User: Which surface of the phosphate-specific transport system accessory protein PhoU does this nanobody cover?

Target: MREKYDEKLNLLNDNLVKMGEMVKEQIANTIRILENQDKEIAKEILQNENDINSMEKNIERLCLNLILHEQPVAKDLRTISSAFKMIIDLERIGDHATDISEIILETKKTLKNIENFKNFIAMSNKTTEMITNSINAYINKDINLANLVIKSDDVVDDLFEKIKKEMIHLIKDTDEDGEKIIEDLLIAKYFERIGDHSVNIAEWAIFSITGEHKNSKIL

Starting nanobody: QLQLVETGGGLVKPGGSLRLSCVVSGFTYYIRALAWVRQAPGKELEWVSTINRSKGEIYYEDSVRGRFTISTDNAKNTLYLQMSSLKPEDTAVYYCARAFPGDPYDIRGMYPWGQGTQVTVSS

Backbone model:
């Protein structure tokens, strides 16, 4: 009974790591499609979205099975409940990464014609790091790492504000292509949303450790 | 370039029905979500409904739930809004817009937009 429960908890952690890898791959694909708008990359993006959605359902089923059959209490209930919440944010990150890719493919953005390319790479790298660290914080019960993720979102927010200021400047100074300005702002917004969801995951990791979520005691 | 063109607006009496169409053209292969947004005279834009074609998810604003039905014909790249039990309060310009599944209600993130079609509900 306890041995089988521990095996299911290990499987839960393995699946969370795998879902995290799928989501990070989808973020990496936003940069790959900027470099090369290959139809094969586009097909991969759609398949990865389906795989992420399937993994979310698998982890959800595992969480519900653990709650129903093992009747976890206290620390164990927080662990399973946090995973159940974290997959919602991971799926949202996947959605936002796919949204970014749709904008890039539809509008034929490339390295040659995107002003915010370096900023988007920086946002992609930081959000990927935040996702990895938030999942590791949960698995290793590392509250310091979870708090680092929450603070790291300042980098993503600052990049978003930088892009927003640059785009406002472009609108005022020229009759630049307004569609391209709006498209870049949307991409930046969705990277900022990915950062926000990474913070949410870190907050659920803290809940699994402390029983507090956003400084409110829940369990 | 992605383009959206609305048709089907017109004058209709209270309690009547009307079907709006939005033909989507251009590079449509990757479009997962489409929305209807309306603007009544002197009012701000109001989100009406969104459909996510890839997941089959449908969302409605509370005041139209049960009266309006959003749907797509993917073979024709056409979005529909079937409106029934129409009220004078439904009088507005109705826009079709491309939405994103990550943020299906947020008008500020919808792009591009159609030109709009006028719906007038009046005796």
């Amino acid at each position: 009974m306890r041995e089988k429960y521990d095996e299911k908890l290990n499987l839960l952690n393995d699946n969370l790591v795998k879902m995290g890898e799928m989501v990070k791959e989808q973020i990496a694909n936003t940069i790959r499609i900027l470099e090369n708008q290959d139809k094969e990359i586009a097909k991969e993006i759609l398949q990865n979205e389906n795989d992420i959605n399937s993994m979310e359902k698998n982890i959800e089923r595992l969480c519900l099975n653990l709650i129903l059959h093992e009747q976890p209490v206290a620390k164990d209930l927080r662990t399973i409940s946090s995973a159940f919440k974290m997959i919602i944010d991971l799926e949202r990150i996947g959605d936002h990464a796919t949204d970014i890719s749709e904008i890039i493919l539809e509008t034929k953005k490339t390295l040659k014609n995107i002003e915010n390319f370096k900023n988007f790479i920086a946002m992609s790298n930081k959000t990927t790091e935040m996702i990895t660290n938030s999942i590791n914080a949960y698995i290793n019960k590392d509250i310091n790492l979870a708090n680092l993720v929450i603070k790291s979102d300042d980098v993503v927010d600052d990049l978003f504000e930088k892009i927003k200021k640059e785009m406002i400047h472009l609108i005022k100074d020229t009759d630049e292509d307004g569609e391209k300005i709006i498209e870049d702002l949307l991409i930046a917004k969705y990277f900022e949303r990915i950062g926000d969801h990474s913070v949410n995951i870190a907050e659920w990791a803290i809940f699994s450790i402390t029983g507090e979520h956003k400084n409110s005691k829940i369990l | 370039q992605l383009q959206l063109v609305e048709t089907g607006g017109g004058l209709v009496k209270p309690g009547g029905s009307l079907r709006l169409s939005c033909v989507v053209s251009g590079f449509t292969y990757y479009i997962r979500a489409l929305a209807w947004v309306r603007q009544a005279p002197g009012k701000e834009l109001e989100w009406v409904s969104t459909i996510n074609r890839s997941k089959g998810e449908i969302y409605y604003e509370d005041s139209v739930r049960g009266r309006f039905t959003i749907s797509t014909d993917n073979a024709k790249n056409t979005l529909y809004l079937q409106m029934s039990s129409l009220k004078p309060e439904d009088t507005a310009v109705y826009y079709c817009a491309r939405a994103f599944p990550g943020d299906p209600y947020d008008i500020r993130g919808m792009y591009p937009w159609g030109q709009g079609t006028q719906v007038t509900v009046s005796s």

Model: It covers a mostly helical, largely acidic face. The binder's CDR1 loop lies over target A42, L46 and L105 and the neighbouring acids E49, D99 and E102. CDR2 meets target E91 and D95, while CDR3 stretches towards target K189, Y190 and R193. Numbering is sequential along each chain and follows no antibody scheme. All structures and binding effects here are computed, not measured. Each mutant is compared with the current lead, initially the starting nanobody.

User: True or false: the R32K mutant binds less tightly than the current lead.

Model: True, it is predicted to bind far less tightly. Binder R32, in CDR1, rests against target T98 and forms salt bridges with E49, D99 and E102. With lysine, no reliable binding pose emerges. Lysine keeps the charge, so arginine's reach and broad guanidinium group probably matter for spanning these acids.

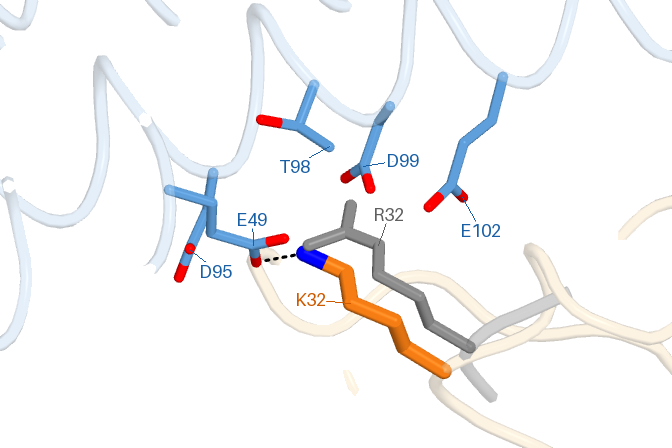
R32K beside target E49, T98, D99 and E102, with the old side chain gray, the new one orange and target residues blue. Each close-up shows one of several predicted models, with close polar atoms joined by dashes; only those that persist from model to model count as bonds in the text.

User: True or false: G102H would favor binding.

Model: False, it is expected to disfavor binding. Binder G102, in CDR3, makes a backbone hydrogen bond to target D99, and the mutant cannot be placed with confidence. A bulky ring may crowd this close approach.

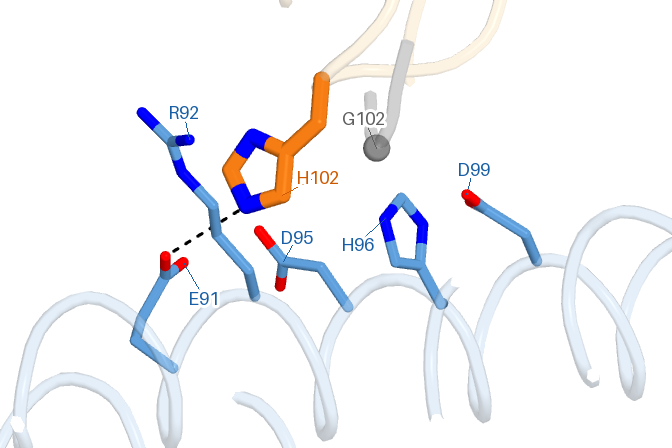
G102H with target R92, D95, H96 and D99.

User: How does Y30I affect recognition of PhoU?

Model: Predicted recognition improves, and Y30I is carried forward. In CDR1, the tyrosine lies against target A42 and L105, whereas isoleucine meets L46 and E102. Binder T28 and Y29 also gain backbone hydrogen bonds to target E106, and Y29 reaches target L105. The smaller, branched side chain may let the loop settle closer.

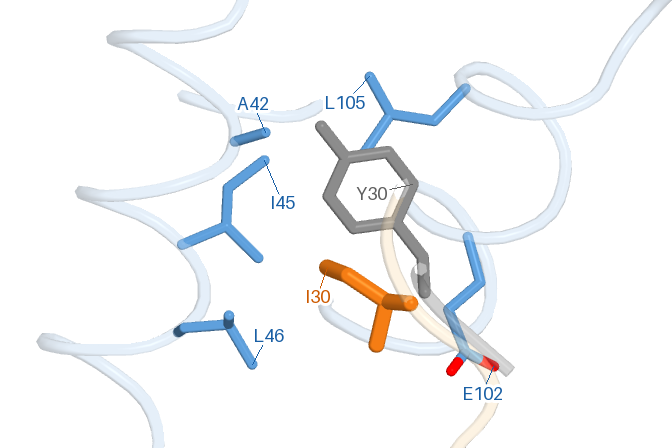
Y30I with target A42, L46, E102 and L105.

User: Where does R32Q land relative to the current lead?

Model: Far below it in the predictions. Binder R32 now has a backbone hydrogen bond to target E102 as well as its salt bridges, while the mutant has no dependable pose. Glutamine can donate hydrogen bonds but is neutral, which probably serves this acidic cluster poorly.

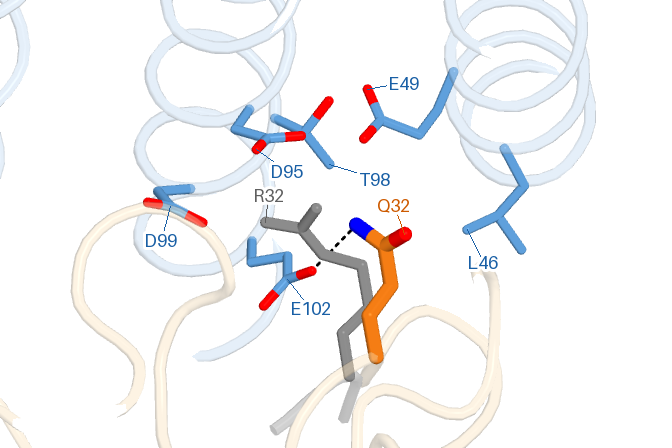
R32Q with target E49, T98, D99 and E102.

User: Determine whether binding rises after Y29L together with K55R.

Model: No, predicted binding falls sharply. Binder Y29, in CDR1, contacts target K39, A42 and L105 and makes a backbone hydrogen bond to E106. Leucine keeps only A42. Binder T28 and R32 lose backbone hydrogen bonds too, although binder L2 and F27 gain packing around target E106.

In CDR2, R55 retains the lysine's salt bridges to target E91 and D95 and adds packing against N53 and E91, but approaches the positively charged target R92. Lost CDR1 contacts, charge repulsion or both could be responsible.

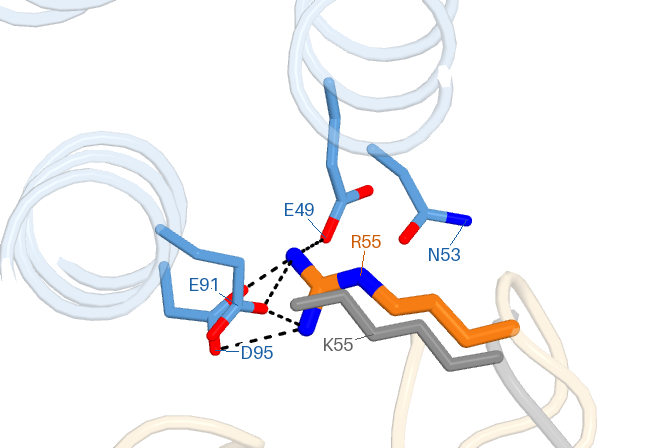
K55R with target E49, N53, E91 and D95.

User: Could I30K give the binder a tighter hold?

Model: No, the modelled hold is looser. Binder I30 sits against target L46 and E102, whereas lysine only grazes E102, and binder K55 now lies near the like-charged target R92. Despite the nearby acid, position 30 seems better served by hydrophobic packing than by a positive charge.

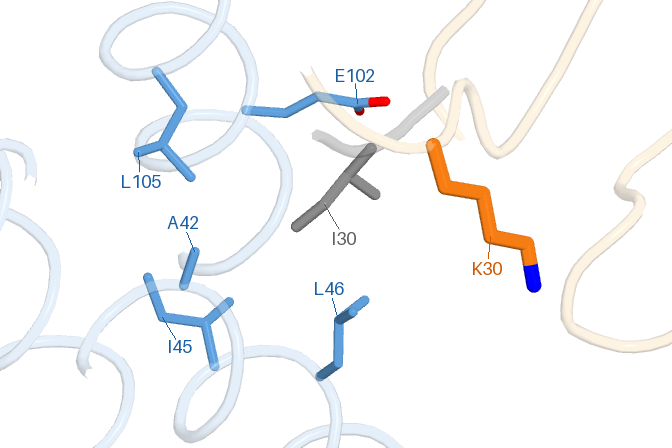
I30K with target A42, L46, E102 and L105.

User: True or false: the I30L mutant binds less tightly than the current lead.

Model: True, its computed binding is weaker. Leucine keeps the contacts with target L46 and E102 and adds L105, while binder R32 and R98 gain salt bridges to target D95 and E106, respectively. However, binder T28 and Y29 lose their backbone hydrogen bonds to target E106, and Y29 leaves target L105. Isoleucine's branching near the backbone may support a loop arrangement worth more than the added contacts.

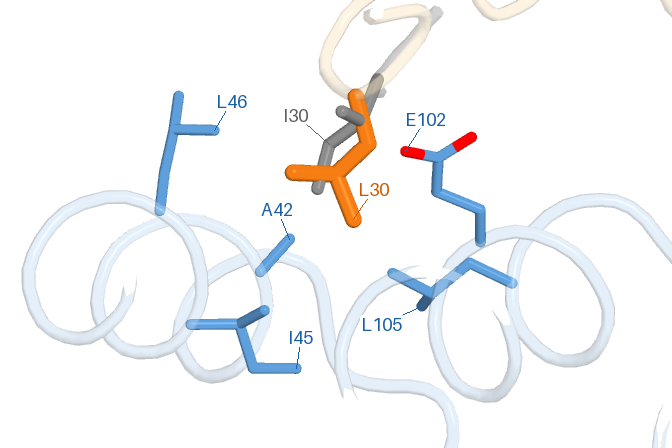
I30L with target A42, L46, E102 and L105.

User: True or false: R32G would favor binding.

Model: False, it is predicted to disfavor binding strongly. Glycine removes the side chain that bridges target E49, D99 and E102, and no convincing pose remains. Together with the lysine and glutamine results, this suggests that the site needs both arginine's charge and its shape.

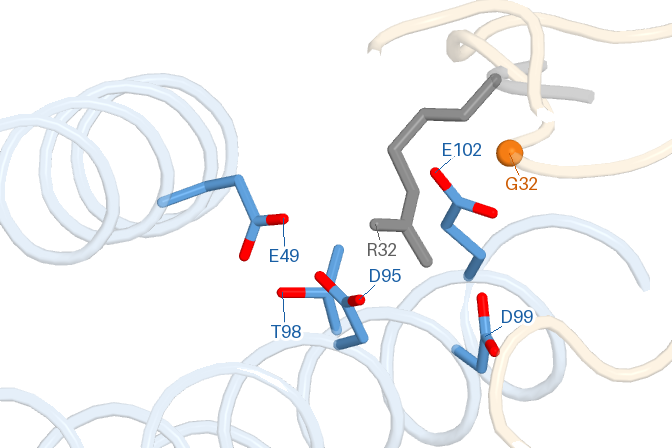
R32G with target E49, T98, D99 and E102.

User: What does P101N do to recognition?

Model: Predicted recognition is essentially the same, so the lead keeps proline. Binder P101, in CDR3, only brushes target D95 and D99. Asparagine packs against D95 and makes a backbone hydrogen bond to D99, but these gains bring no clear benefit, perhaps because proline's rigidity is lost.

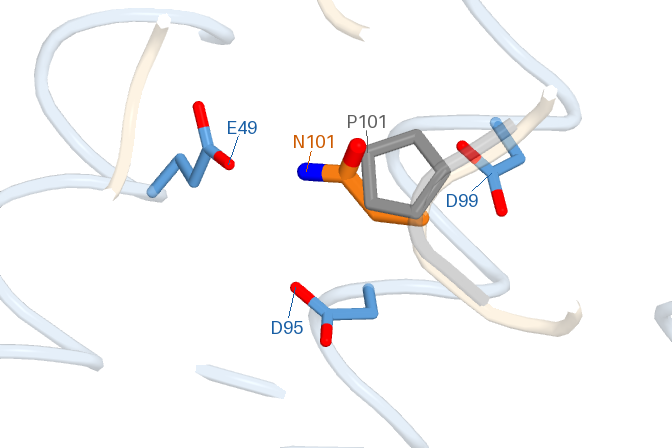
P101N with target E49, D95 and D99.

User: Where does D103R land against the current lead?

Model: Far below it in computed binding. Binder D103, in CDR3, forms salt bridges with target K189 and R193 and leans on Y190. The mutant has no trustworthy pose, plausibly because reversing the charge turns attraction to this basic patch into repulsion.

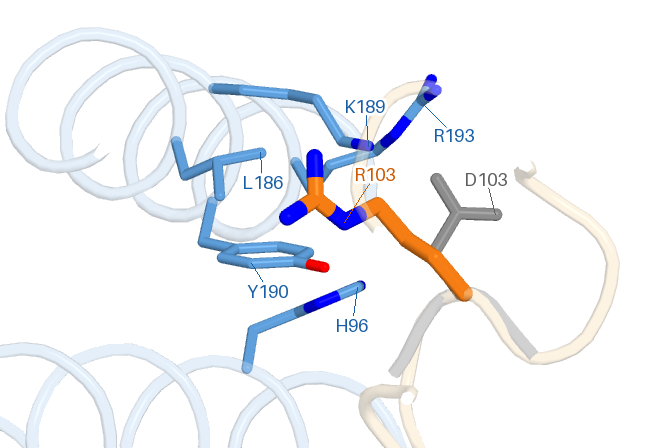
D103R, laid onto the earlier design's pose, with target K189, Y190 and R193.

User: Determine whether binding rises after Y29L with D106T.

Model: No, it is predicted to fall. Binder L29 again keeps only target A42, and the backbone hydrogen bonds from positions 28 and 29 to target E106 disappear as binder L2 and F27 gain packing. In CDR3, threonine gives up the salt bridge from binder D106 to target K189 and finds no lasting contact. Both mutants containing Y29L fare worse, but neither isolates its effect.

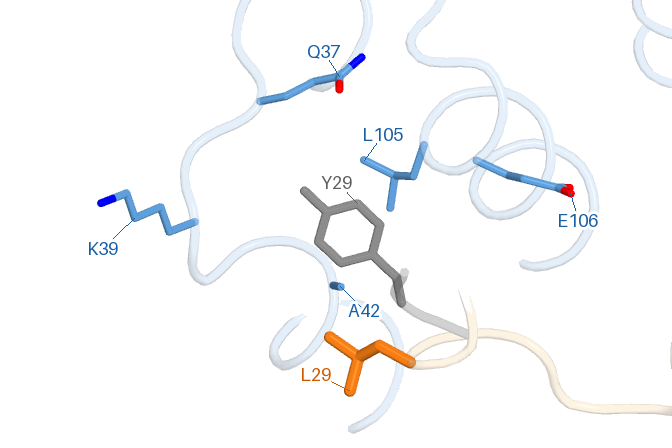
Y29L with target K39, A42, L105 and E106.

User: Could T28K tighten the hold?

Model: Yes, the predicted hold is tighter, and T28K joins Y30I in the lead. This CDR1 position keeps its backbone hydrogen bond to target E106, while lysine adds packing there and hydrogen bonds to the backbone of target L105 and T107. Binder Y29 also gains contact with target D38. Lysine's length probably lets its amino group reach carbonyls exposed at the end of the helix.

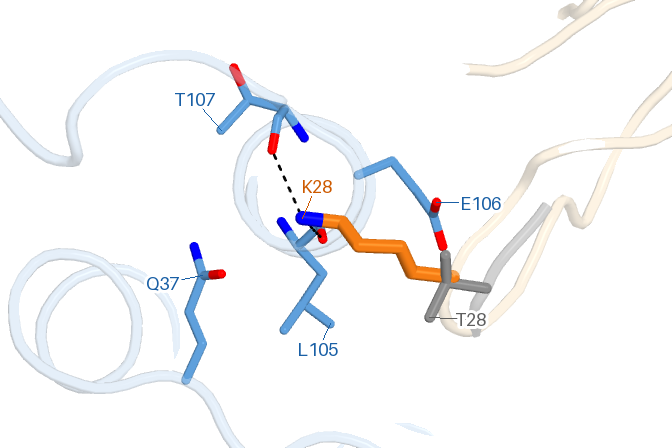
T28K with target Q37, L105, E106 and T107.

User: True or false: the mutant with Y29F and G102P binds less tightly than the current lead.

Model: True, predicted binding is far weaker. In the lead, binder Y29 contacts target D38, K39, A42, L105 and E106, and binder G102 makes backbone hydrogen bonds to target R92 and D99. The mutant cannot be reliably positioned. Phenylalanine lacks the hydroxyl, while proline removes the backbone NH and restricts the loop. The G102H result makes proline a reasonable suspect, but the two effects are not separated.

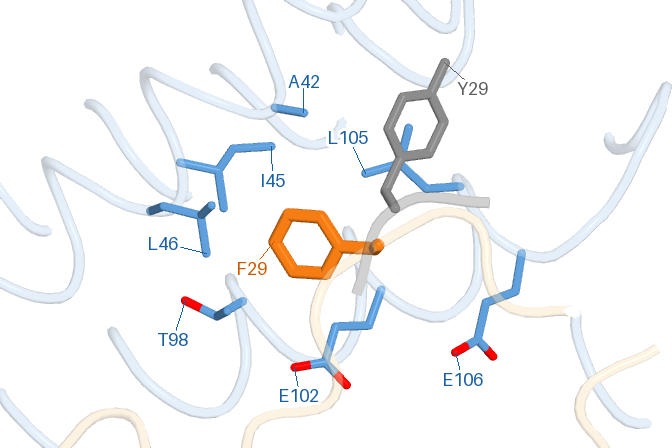
Y29F with target A42, L46, L105 and E106.

User: True or false: G109I would favor binding.

Model: False, it is expected to disfavor binding. Binder G109, in CDR3, hardly reaches target L186. Isoleucine packs against it, and binder I31 gains packing on target E106. Yet binder K28 loses its hydrogen bond to target L105, binder F100 its contact with target E102, and binder D103 its salt bridge to target K189. The added bulk may shift the nanobody away from more useful contacts.

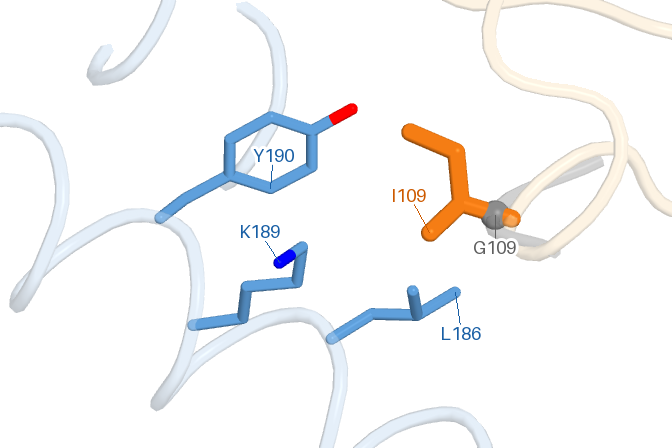
G109I with target L186, K189 and Y190.

User: Help me understand how I31L with D103E affects recognition.

Model: Recognition improves in the predictions, and both substitutions are kept. In CDR1, binder I31 skims target E102 and E106, and leucine skims only E102, while binder I30 gains contact with target A42. Binder E103 preserves the salt bridges to target K189 and R193 and adds packing against H96 and R193. The longer acid may fit this patch better, though I31L could contribute by adjusting CDR1.

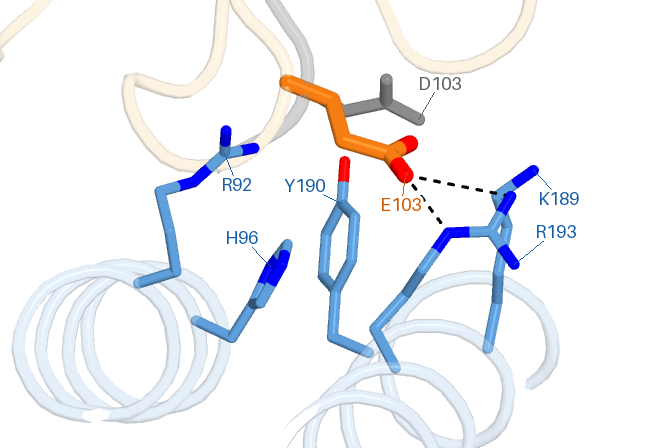
D103E with target H96, K189, Y190 and R193.

User: Which design ranks highest overall?

Model: The nanobody carrying T28K, Y30I, I31L and D103E. It is predicted to bind far better than the start, and its interface is modelled with confidence.

Final sequence: QLQLVETGGGLVKPGGSLRLSCVVSGFKYILRALAWVRQAPGKELEWVSTINRSKGEIYYEDSVRGRFTISTDNAKNTLYLQMSSLKPEDTAVYYCARAFPGEPYDIRGMYPWGQGTQVTVSS

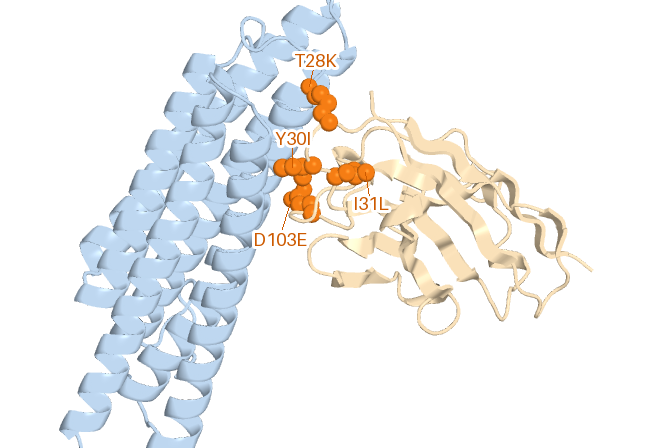
The final complex, with the target pale blue, the binder pale orange and side chains that differ from the start as orange spheres.

User: What does this target want from a binder?

Model: The predictions favor charges matched to each patch. Arginine at binder position 32 spans target E49, D99 and E102, with binder K55 pairing with target E91 and D95. Acids at binder 103 and 106 face the basic patch at target K189 and R193, with glutamate at 103 favored in combination with L31.

In CDR1, they favor lysine at 28 for the helix end and isoleucine at 30 for the hydrophobic patch. Tyrosine stays at 29, though it is never replaced alone. In CDR3, they favor glycine at 102 and 109. Binder F100 and Y111 supply aromatic contacts around target Y190 and E179, respectively, but no mutant tests them.

The predictions argue against replacing binder R32, placing lysine at 30 or arginine at 103, and adding bulk at those glycines. They also disfavor trading the backbone hydrogen bonds between CDR1 and target E106 for extra side-chain contacts.